The target is a PepSY domain-containing protein from Bradyrhizobium. A nanobody is modelled against a site where its helices meet its beta strands.

Target sequence: MRVTAVAMLISTAASAATVAREDDRERRDAVRRAVEAGDVLPLSQILPRLRGRVAGDVTGIDVERQRGRWRYEFRVIGRDGRVREVYVDARSGEIERIEEK

Starting nanobody: QVQLVESGGGLVQPGGSLRLSCAASGSDFIILASGWYRQAPGKQRELVAHISYSGNTNYADSVKGRFTISRDNAKNTVYLQMNSLKPEDTAVYYCNELYAYANGLAPGGSLDGTSWGQGTQVTVSS

In silico complex, binder last:
């Protein structure tokens, strides 16, 4: 990562505090329960695997549940400055898709 | 939330050395990138050194060859070894960490966040 303010620009998005806090807590609880139940691999297991398969540095991480499945989304910036979105099945840890941005 | 504590600052003569440490504490987090910044009186805060998740380092031109950033992932601690110190290096030094929540989400659905330490003073004077 370079001597830019890019990392700081990614840090947060302001939103309605009360509603955002409740939604965020509910989502955190759901992800935590999924990890405890074995339905989602924790980031501590996923990130080392991703390093070996996708060149670059992770600058953002998200998780979503779609059609009953959990999916990690990683923003990766390569040495060439290109941004990739990497989609990982959270249960298996397998990469489902890589999109150039 | 990840809390950062800088240490290792102090008064040193020109040509001397100091080692700064930034210890990250909290639970369920993974450090993605770390940086050291400094702010001298009357100046804007500037990047000094940065180390990425993959271990790539970057340095400000003014410190190349004299400063080394490193990280101990087992201790969640980032270091700045400062050699051949000059009066121009006098500033408050701050660490900054980009981190991920291992089992939670930041506001807005992201699994990452940033933190700053409170700073440690480095004074290089005869």
């Amino acid at each position: 990562m370079r001597v830019t303010a890019v990392a700081m620009l990614i840090s947060t998005a302001a939103s309605a505090a009360t509603v955002a806090r409740e939604d965020d807590r509910e989502r955190r609880d759901a992800v935590r329960r999924a990890v405890e139940a074995g339905d989602v691999l924790p980031l501590s297991q996923i990130l080392p695997r991703l390093r070996g398969r996708v060149a670059g540095d992770v600058t953002g991480i998200d998780v979503e549940r779609q059609r009953g499945r959990w999916r990690y989304e990683f923003r990766v910036i390569g040495r060439d400055g290109r941004v990739r979105e990497v989609y990982v099945d959270a249960r298996s840890g397998e990469i489902e898709r890589i999109e150039e941005k | 939330q990840v809390q950062l504590v800088e240490s290792g600052g102090g008064l040193v003569q020109p040509g001397g050395s100091l080692r700064l440490s930034c210890a990250a504490s909290g639970s369920d987090f993974i450090i993605l990138a770390s940086g050291w910044y400094r702010q001298a009186p009357g100046k804007q805060r500037e990047l000094v050194a940065h180390i990425s998740y993959s271990g790539n380092t970057n340095y400000a031109d003014s410190v190349k060859g004299r400063f080394t950033i490193s990280r101990d992932n087992a201790k969640n601690t980032v270091y700045l070894q400062m050699n051949s110190l000059k009066p121009e290096d006098t500033a408050v030094y701050y660490c900054n960490e980009l981190y991920a929540y291992a089992n939670g989400l930041a506001p807005g659905g992201s699994l990452d966040g940033t933190s700053w330490g409170q700073g440690t003073q480095v004074t290089v004077s005869s």

The site includes helical residues R28, V31, L43, S44, L47 and R51, the strand stretch from D57 to V63, and nearby Y72 and R79. Numbering is sequential along each chain, with no antibody scheme.

All structures and binding effects here are model predictions, so experiments might disagree. Each variant is built on, and compared with, the best design so far, and its changes carry forward only if it ranks higher.

## Variant 1: I30Q, S54Y, D112W

Nanobody I30 rests against target L43, S44 and L47, while S54 hydrogen-bonds to target D57 and D112 to the backbone of target I61. What do I30Q, S54Y and D112W do together?

Prediction: The variant ranks lower and has no reliable pose. Any of the three could be responsible.

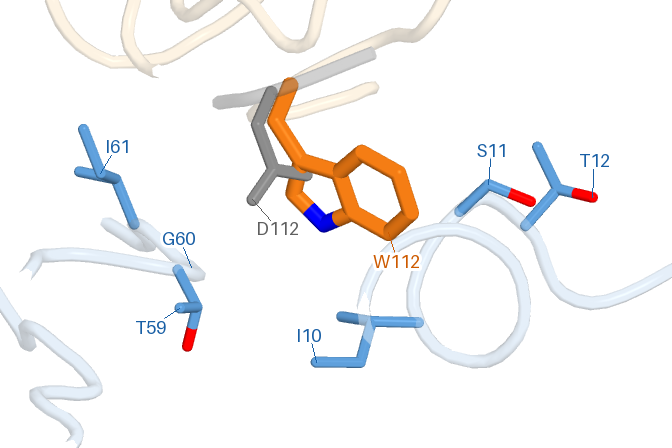
D112W overlaid on the earlier pose near target T59, G60 and I61, with the old side chain gray, the new one orange and target residues blue. Throughout, dashed lines are the polar contacts of just the one model drawn; the text counts only contacts that most of the models share.

## Variant 2: I30V, A102P, G104N

I30V trims that same helix contact, A102P replaces an alanine grazing target L43, and G104N replaces a glycine with no lasting contact. How does the trio fare?

Prediction: It underperforms in silico, and its placement is uncertain. Restricting the CDR3 backbone is one possible cause.

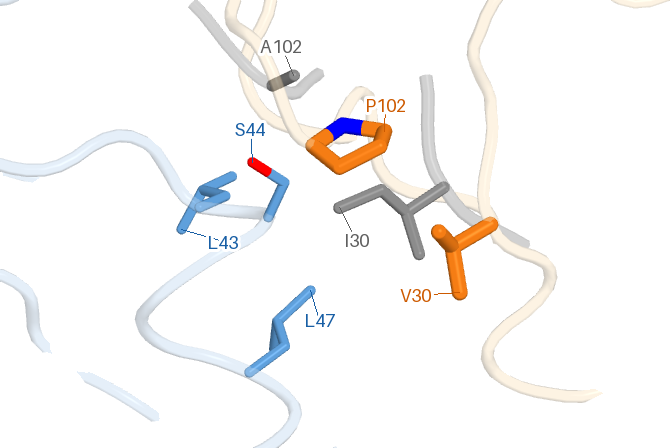
A102P and I30V beside target L43, S44 and L47.

## Variant 3: A33G

In CDR1, A33 has no consistent target partner. Does A33G matter?

Prediction: The change is predicted to weaken binding, leaving no dependable pose. Direct contacts do not explain why.

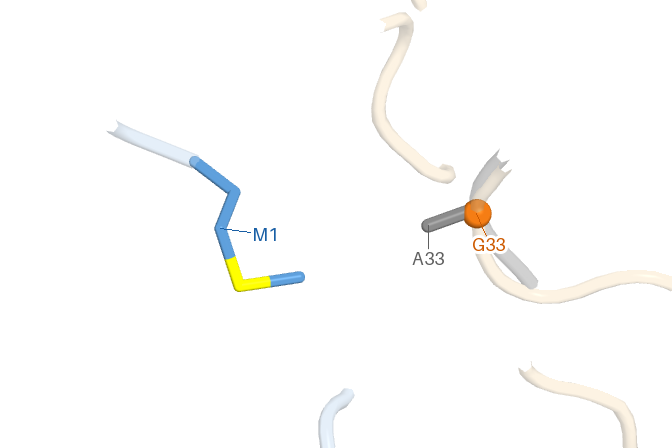
A33G overlaid on the earlier pose, with target M1.

## Variant 4: S52G, Y53K, L105M

Nanobody S52 hydrogen-bonds to target D57, Y53 leans on target R51, and L105 on target R28. What follows from S52G, Y53K and L105M?

Prediction: The result is inferior by the score, with its pose unresolved. Removing a hydroxyl and placing lysine near arginine may both contribute.

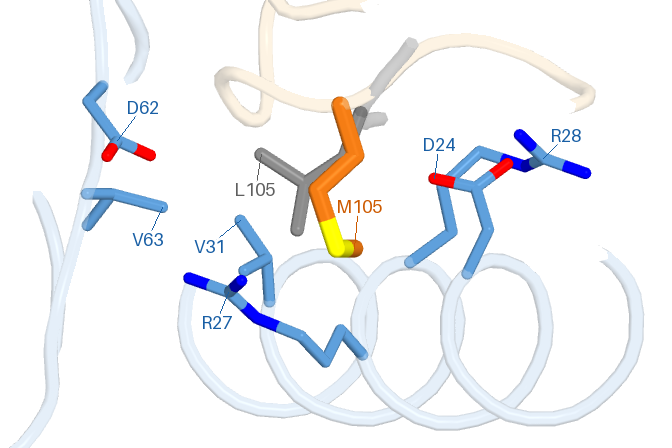
L105M overlaid on the earlier pose near target R27, R28 and V31.

## Variant 5: I30Y

What if I30Y puts an aromatic ring where isoleucine meets target L43, S44 and L47?

Prediction: It ranks lower and cannot be placed reliably. Tyrosine may be too bulky here.

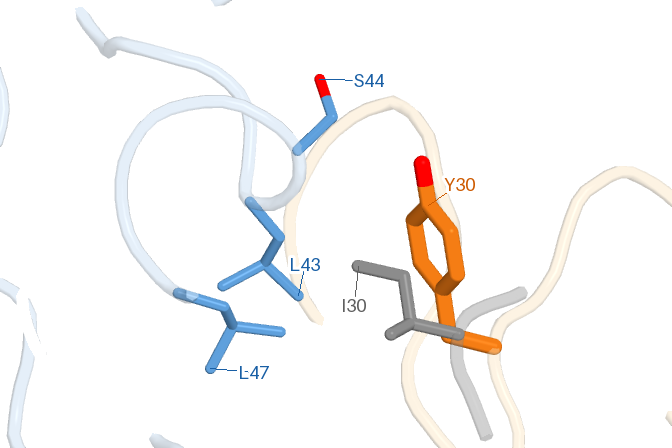
I30Y beside target L43, S44 and L47.

## Variant 6: L111R

Nanobody L111 nestles among target L43, I61, D62, V63 and Y72, pairing its backbone with that of I61. What does L111R do?

Prediction: Binding is expected to weaken, and no clear pose emerges. This largely hydrophobic pocket probably accommodates a charge poorly.

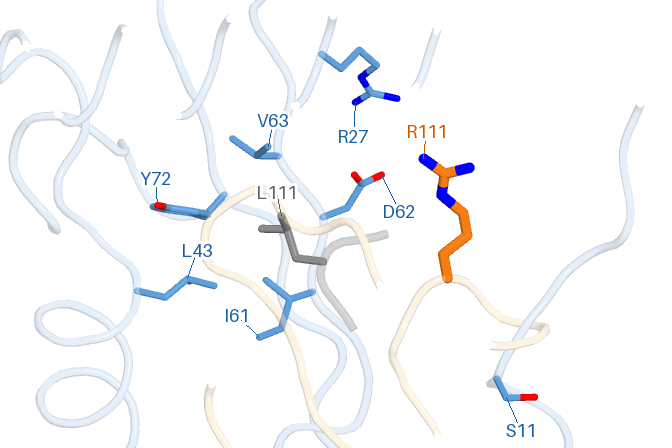
L111R overlaid on the earlier pose among target L43, I61, V63 and Y72.

## Variant 7: Y101S

Nanobody Y101 only brushes target L43. What happens when Y101S removes its ring?

Prediction: The ranking is about the same, so tyrosine stays. Serine also brushes L43, suggesting the ring adds little, though L111 loses contact with target D62.

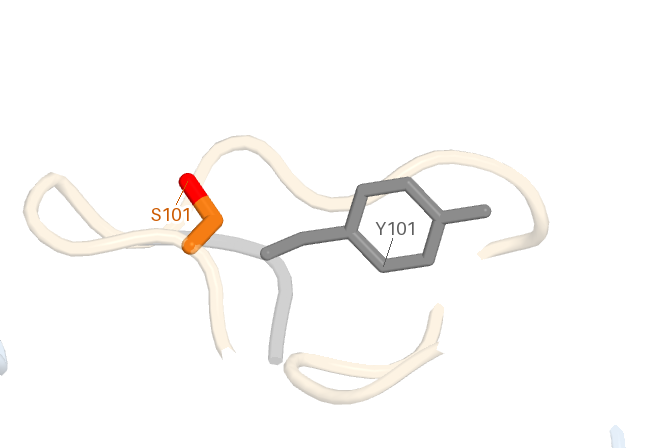
Y101S, with no target residue close enough to draw.

## Variant 8: S110L

Nanobody S110 lightly touches target I61 and D62. How does S110L fare?

Prediction: It underperforms in silico. Without a trustworthy pose, contacts offer no explanation.

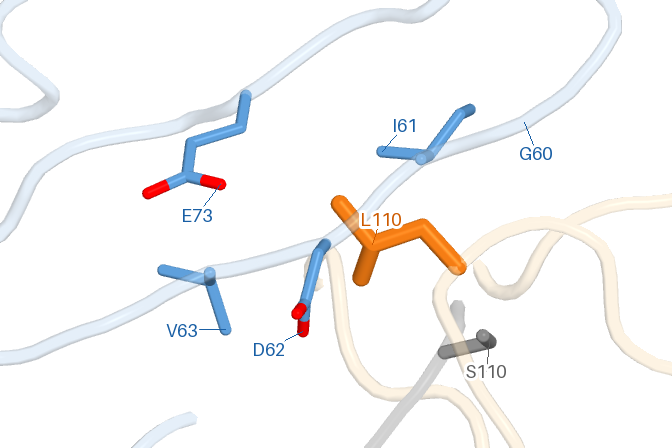
S110L overlaid on the earlier pose near target I61, D62 and E73.

## Variant 9: L98Y

In CDR3, L98 lies against target T59. What does L98Y do there?

Prediction: The variant ranks far higher and becomes the best design so far. Tyrosine keeps the T59 contact and hydrogen-bonds to the backbone of target T59 and G60. Elsewhere, D112 settles against target I61, and I30 loses its packing with target L43. The hydroxyl probably helps by satisfying backbone groups that leucine cannot.

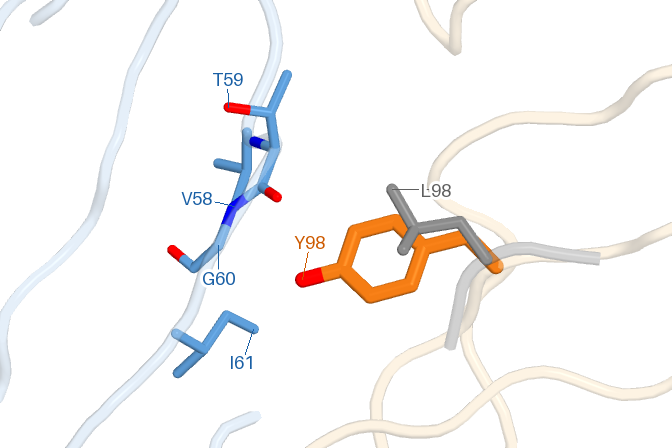
L98Y beside target V58, T59, G60 and I61.

## Variant 10: A33G, N103S

Nanobody N103 now hydrogen-bonds to target S44, while A33 still lacks a partner. What about A33G with N103S?

Prediction: The pair is inferior by the score. G33 makes no lasting contact, and S103 only skims target V35, P42 and L43. The lost bond may matter, but A33G was already unfavorable alone.

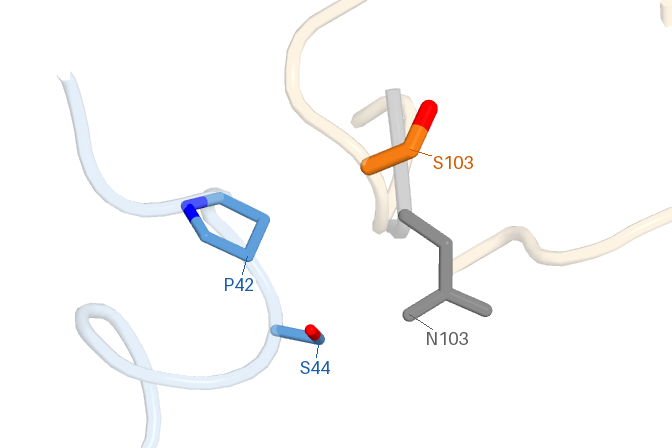
N103S near target P42 and S44.

## Variant 11: S54D, G55D, L105P

Nanobody S54 hydrogen-bonds to target D57, G55 has no regular partner, and L105 now rests on target R32. How do S54D, G55D and L105P fare?

Prediction: They are predicted to strengthen binding, and all three carry forward. D54 forms a salt bridge with target R79 and bonds to the backbone of target G56. P105 meets target R28 and V31, while D55 stays unengaged. N56 gains contact with target R79 and Y53 with target L47, though S52 loses its bond to target D57. Charge pairing plausibly helps, alongside the proline.

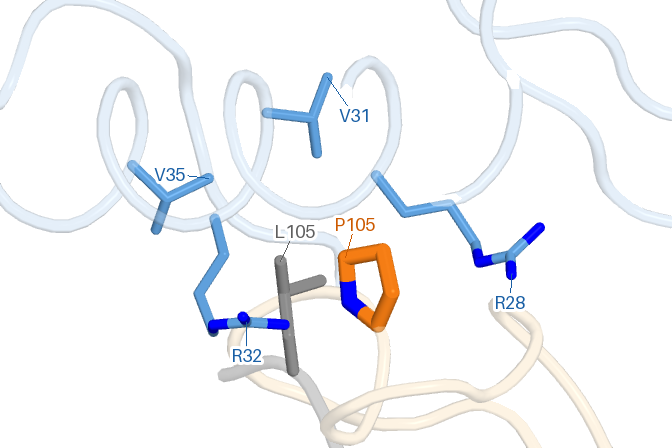
L105P near target R28, V31, R32 and V35.

## Variant 12: D54S, Y98M, A102S

Nanobody D54 engages target G56 and R79, Y98 bonds to target T59 and G60, and A102 pairs backbones with target L43 and S44. What do D54S, Y98M and A102S do?

Prediction: The variant ranks far lower. S102 keeps the backbone bonds and S52 regains target D57, but S54 has only glancing contacts and M98 merely lies against target T59. Losing both the salt bridge and tyrosine's hydrogen bonds is the likely cost.

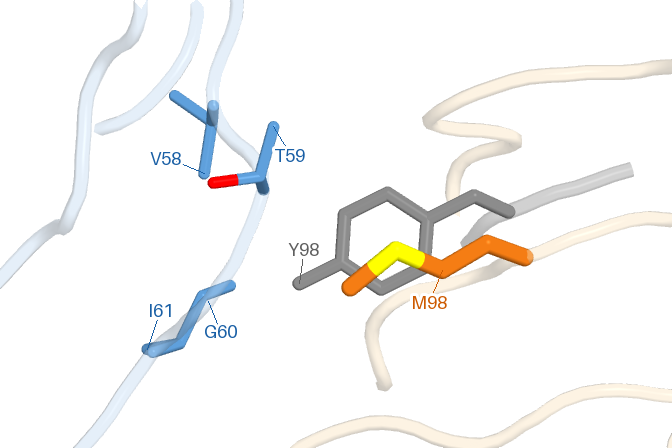
Y98M beside target V58, T59, G60 and I61.

## Variant 13: Y53D, G108D

Nanobody Y53 contacts target L47 and R51, while G108 grazes target R28. What is the effect of Y53D with G108D?

Prediction: The pair outperforms the best design so far in silico, and both are kept. D53 forms a salt bridge with target R51, whereas D108 still only grazes R28. Nanobody L32 gains target V58, and nanobody R71 no longer sits near the like-charged R51, though D54 loses its bond to target G56. Better charge matching seems likely to help, but neither change is tested alone.

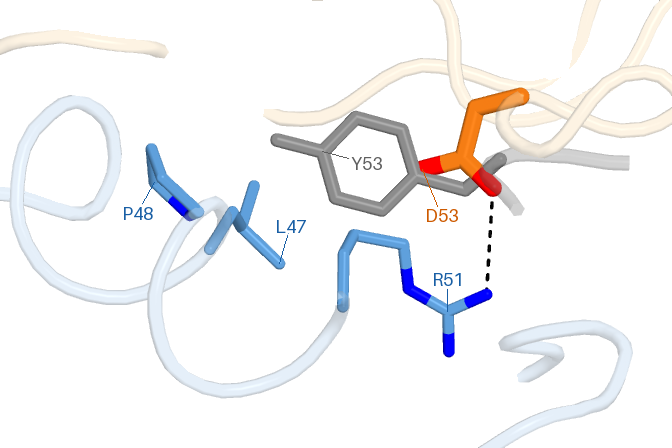
Y53D near target L47, P48 and R51.

## Variant 14: D54E, N56L, D112Y

Nanobody D54 now bridges target R51 and R79, N56 rests on R79, and D112 bonds to the backbone of target I61. What about D54E, N56L and D112Y?

Prediction: This combination is inferior by the score. All three still touch the target, but E54 lacks the salt bridges, Y112 lacks the hydrogen bond, and Y98 loses target T59. Those polar losses probably outweigh the new packing.

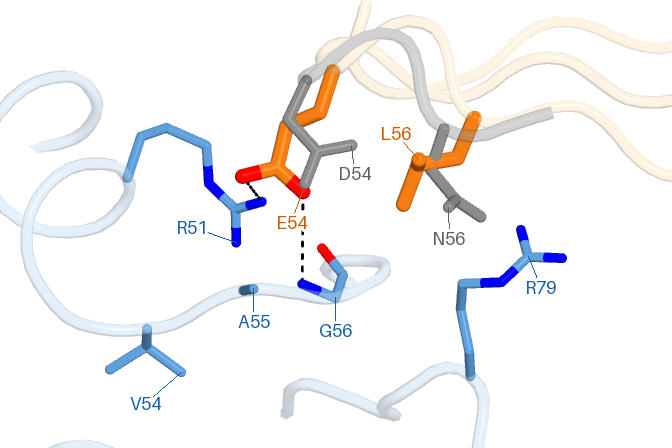
D54E and N56L near target R51, G56 and R79.

## Variant 15: A102F

The backbone of nanobody A102 hydrogen-bonds to target L43 and S44. How does A102F fare?

Prediction: Modelled binding weakens sharply. F102 presses against S44 but loses the L43 bond, and nanobody I30 and L32 both lose target L47. The ring may wedge the nanobody away from the helix.

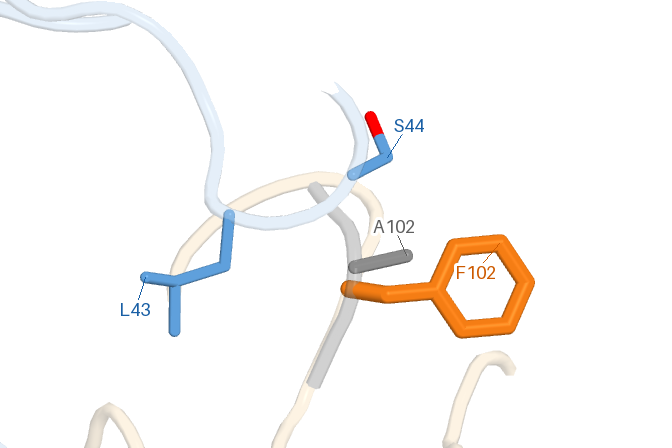
A102F beside target L43 and S44.

## Variant 16: N103Y

Nanobody N103 now only skims target V35, P42 and S44. Does N103Y make a difference?

Prediction: The ranking hardly moves, and asparagine stays. Tyrosine settles against S44, apparently adding little.

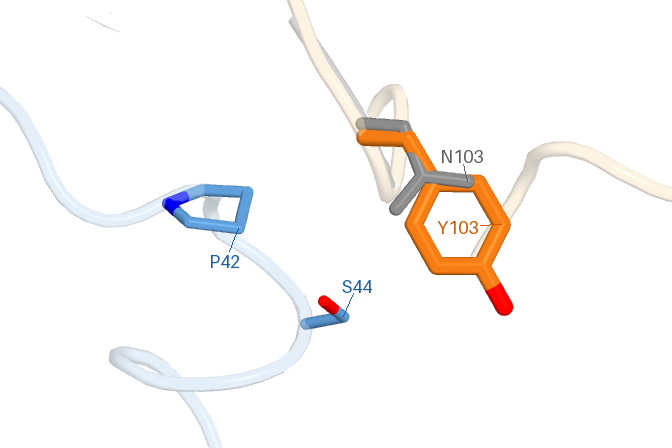
N103Y near target P42 and S44.

## Variant 17: D108T, L111I

Nanobody D108 brushes target R28, and L111 fills the pocket around target I61. What do D108T and L111I do?

Prediction: They rank far lower, with no reliable pose. Isoleucine's branching may fit the pocket poorly, though D108T could share the blame.

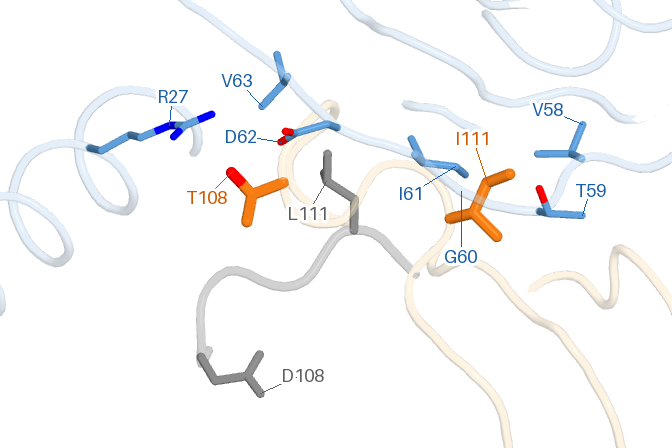
L111I and D108T overlaid on the earlier pose near target R27, I61 and V63.

## Variant 18: Y101T, A102L

Nanobody Y101 grazes target L43, and A102 pairs backbones with target L43 and S44. How do Y101T and A102L fare?

Prediction: The variant underperforms badly in silico. T101 still grazes L43, but L102 loses the L43 bond, and I30 and L32 again lose target L47. The resemblance to A102F points to bulk at 102.

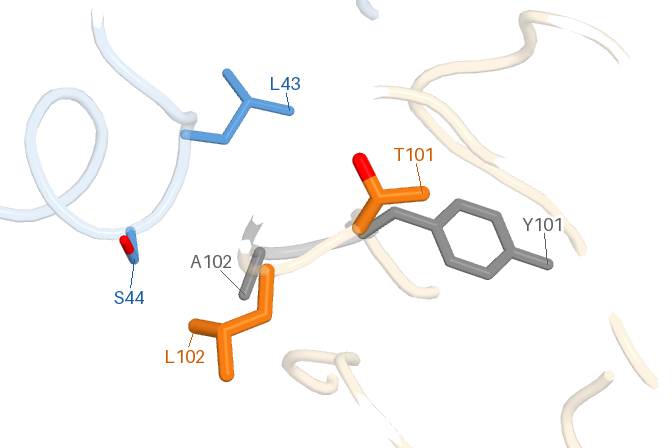
A102L and Y101T beside target L43 and S44.

## Variant 19: P105L

Nanobody P105 sits against target V31. What happens when P105L restores leucine?

Prediction: It ranks lower, although leucine touches both target R28 and V31. Contacts do not explain this; proline may help by stiffening the loop.

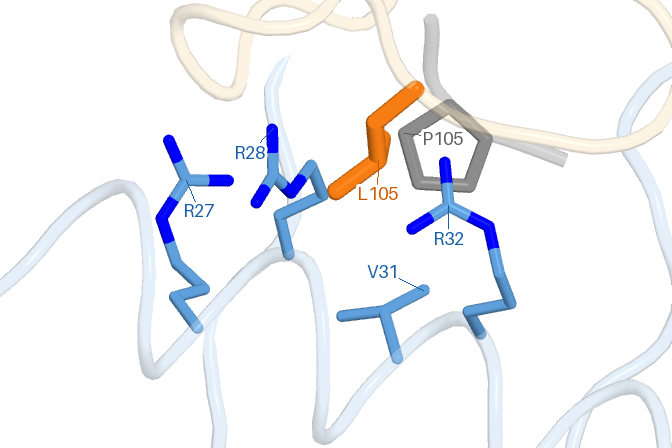
P105L near target R27, R28, V31 and R32.

## The final design

The overall best is variant 13, carrying Y53D, S54D, G55D, L98Y, L105P and G108D. It ranks far above the start, and its interface is predicted with confidence.

Final nanobody: QVQLVESGGGLVQPGGSLRLSCAASGSDFIILASGWYRQAPGKQRELVAHISDDDNTNYADSVKGRFTISRDNAKNTVYLQMNSLKPEDTAVYYCNEYYAYANGPAPDGSLDGTSWGQGTQVTVSS

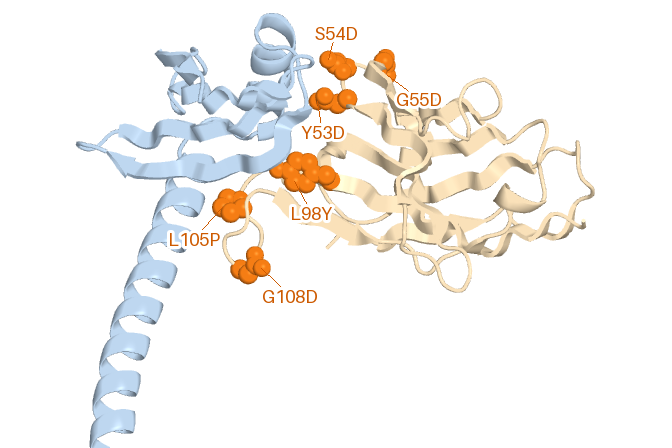
The final complex, with the target pale blue, the nanobody pale orange and side chains that differ from the start as orange spheres.

## What this target wants

Along the target's strands, the predictions favor packing combined with hydrogen bonds to the backbone. Tyrosine at nanobody position 98, the clearest single gain, bonds to target T59 and G60. Leucine at 111 fills the pocket lined by target L43, I61, V63 and Y72, and aspartate at 112 bonds to I61.

Near target R51 and R79, they favor aspartates at nanobody positions 53 and 54. Against the helices, they favor a small alanine at 102, proline at 105, and aliphatic I30 and L32 resting on target L47.

The predictions argue against bulk at 102, arginine at 111, tyrosine at 30, leucine at 110 and glycine at 33. Positions 101 and 103 look more tolerant, with little gained or lost from the single changes tried.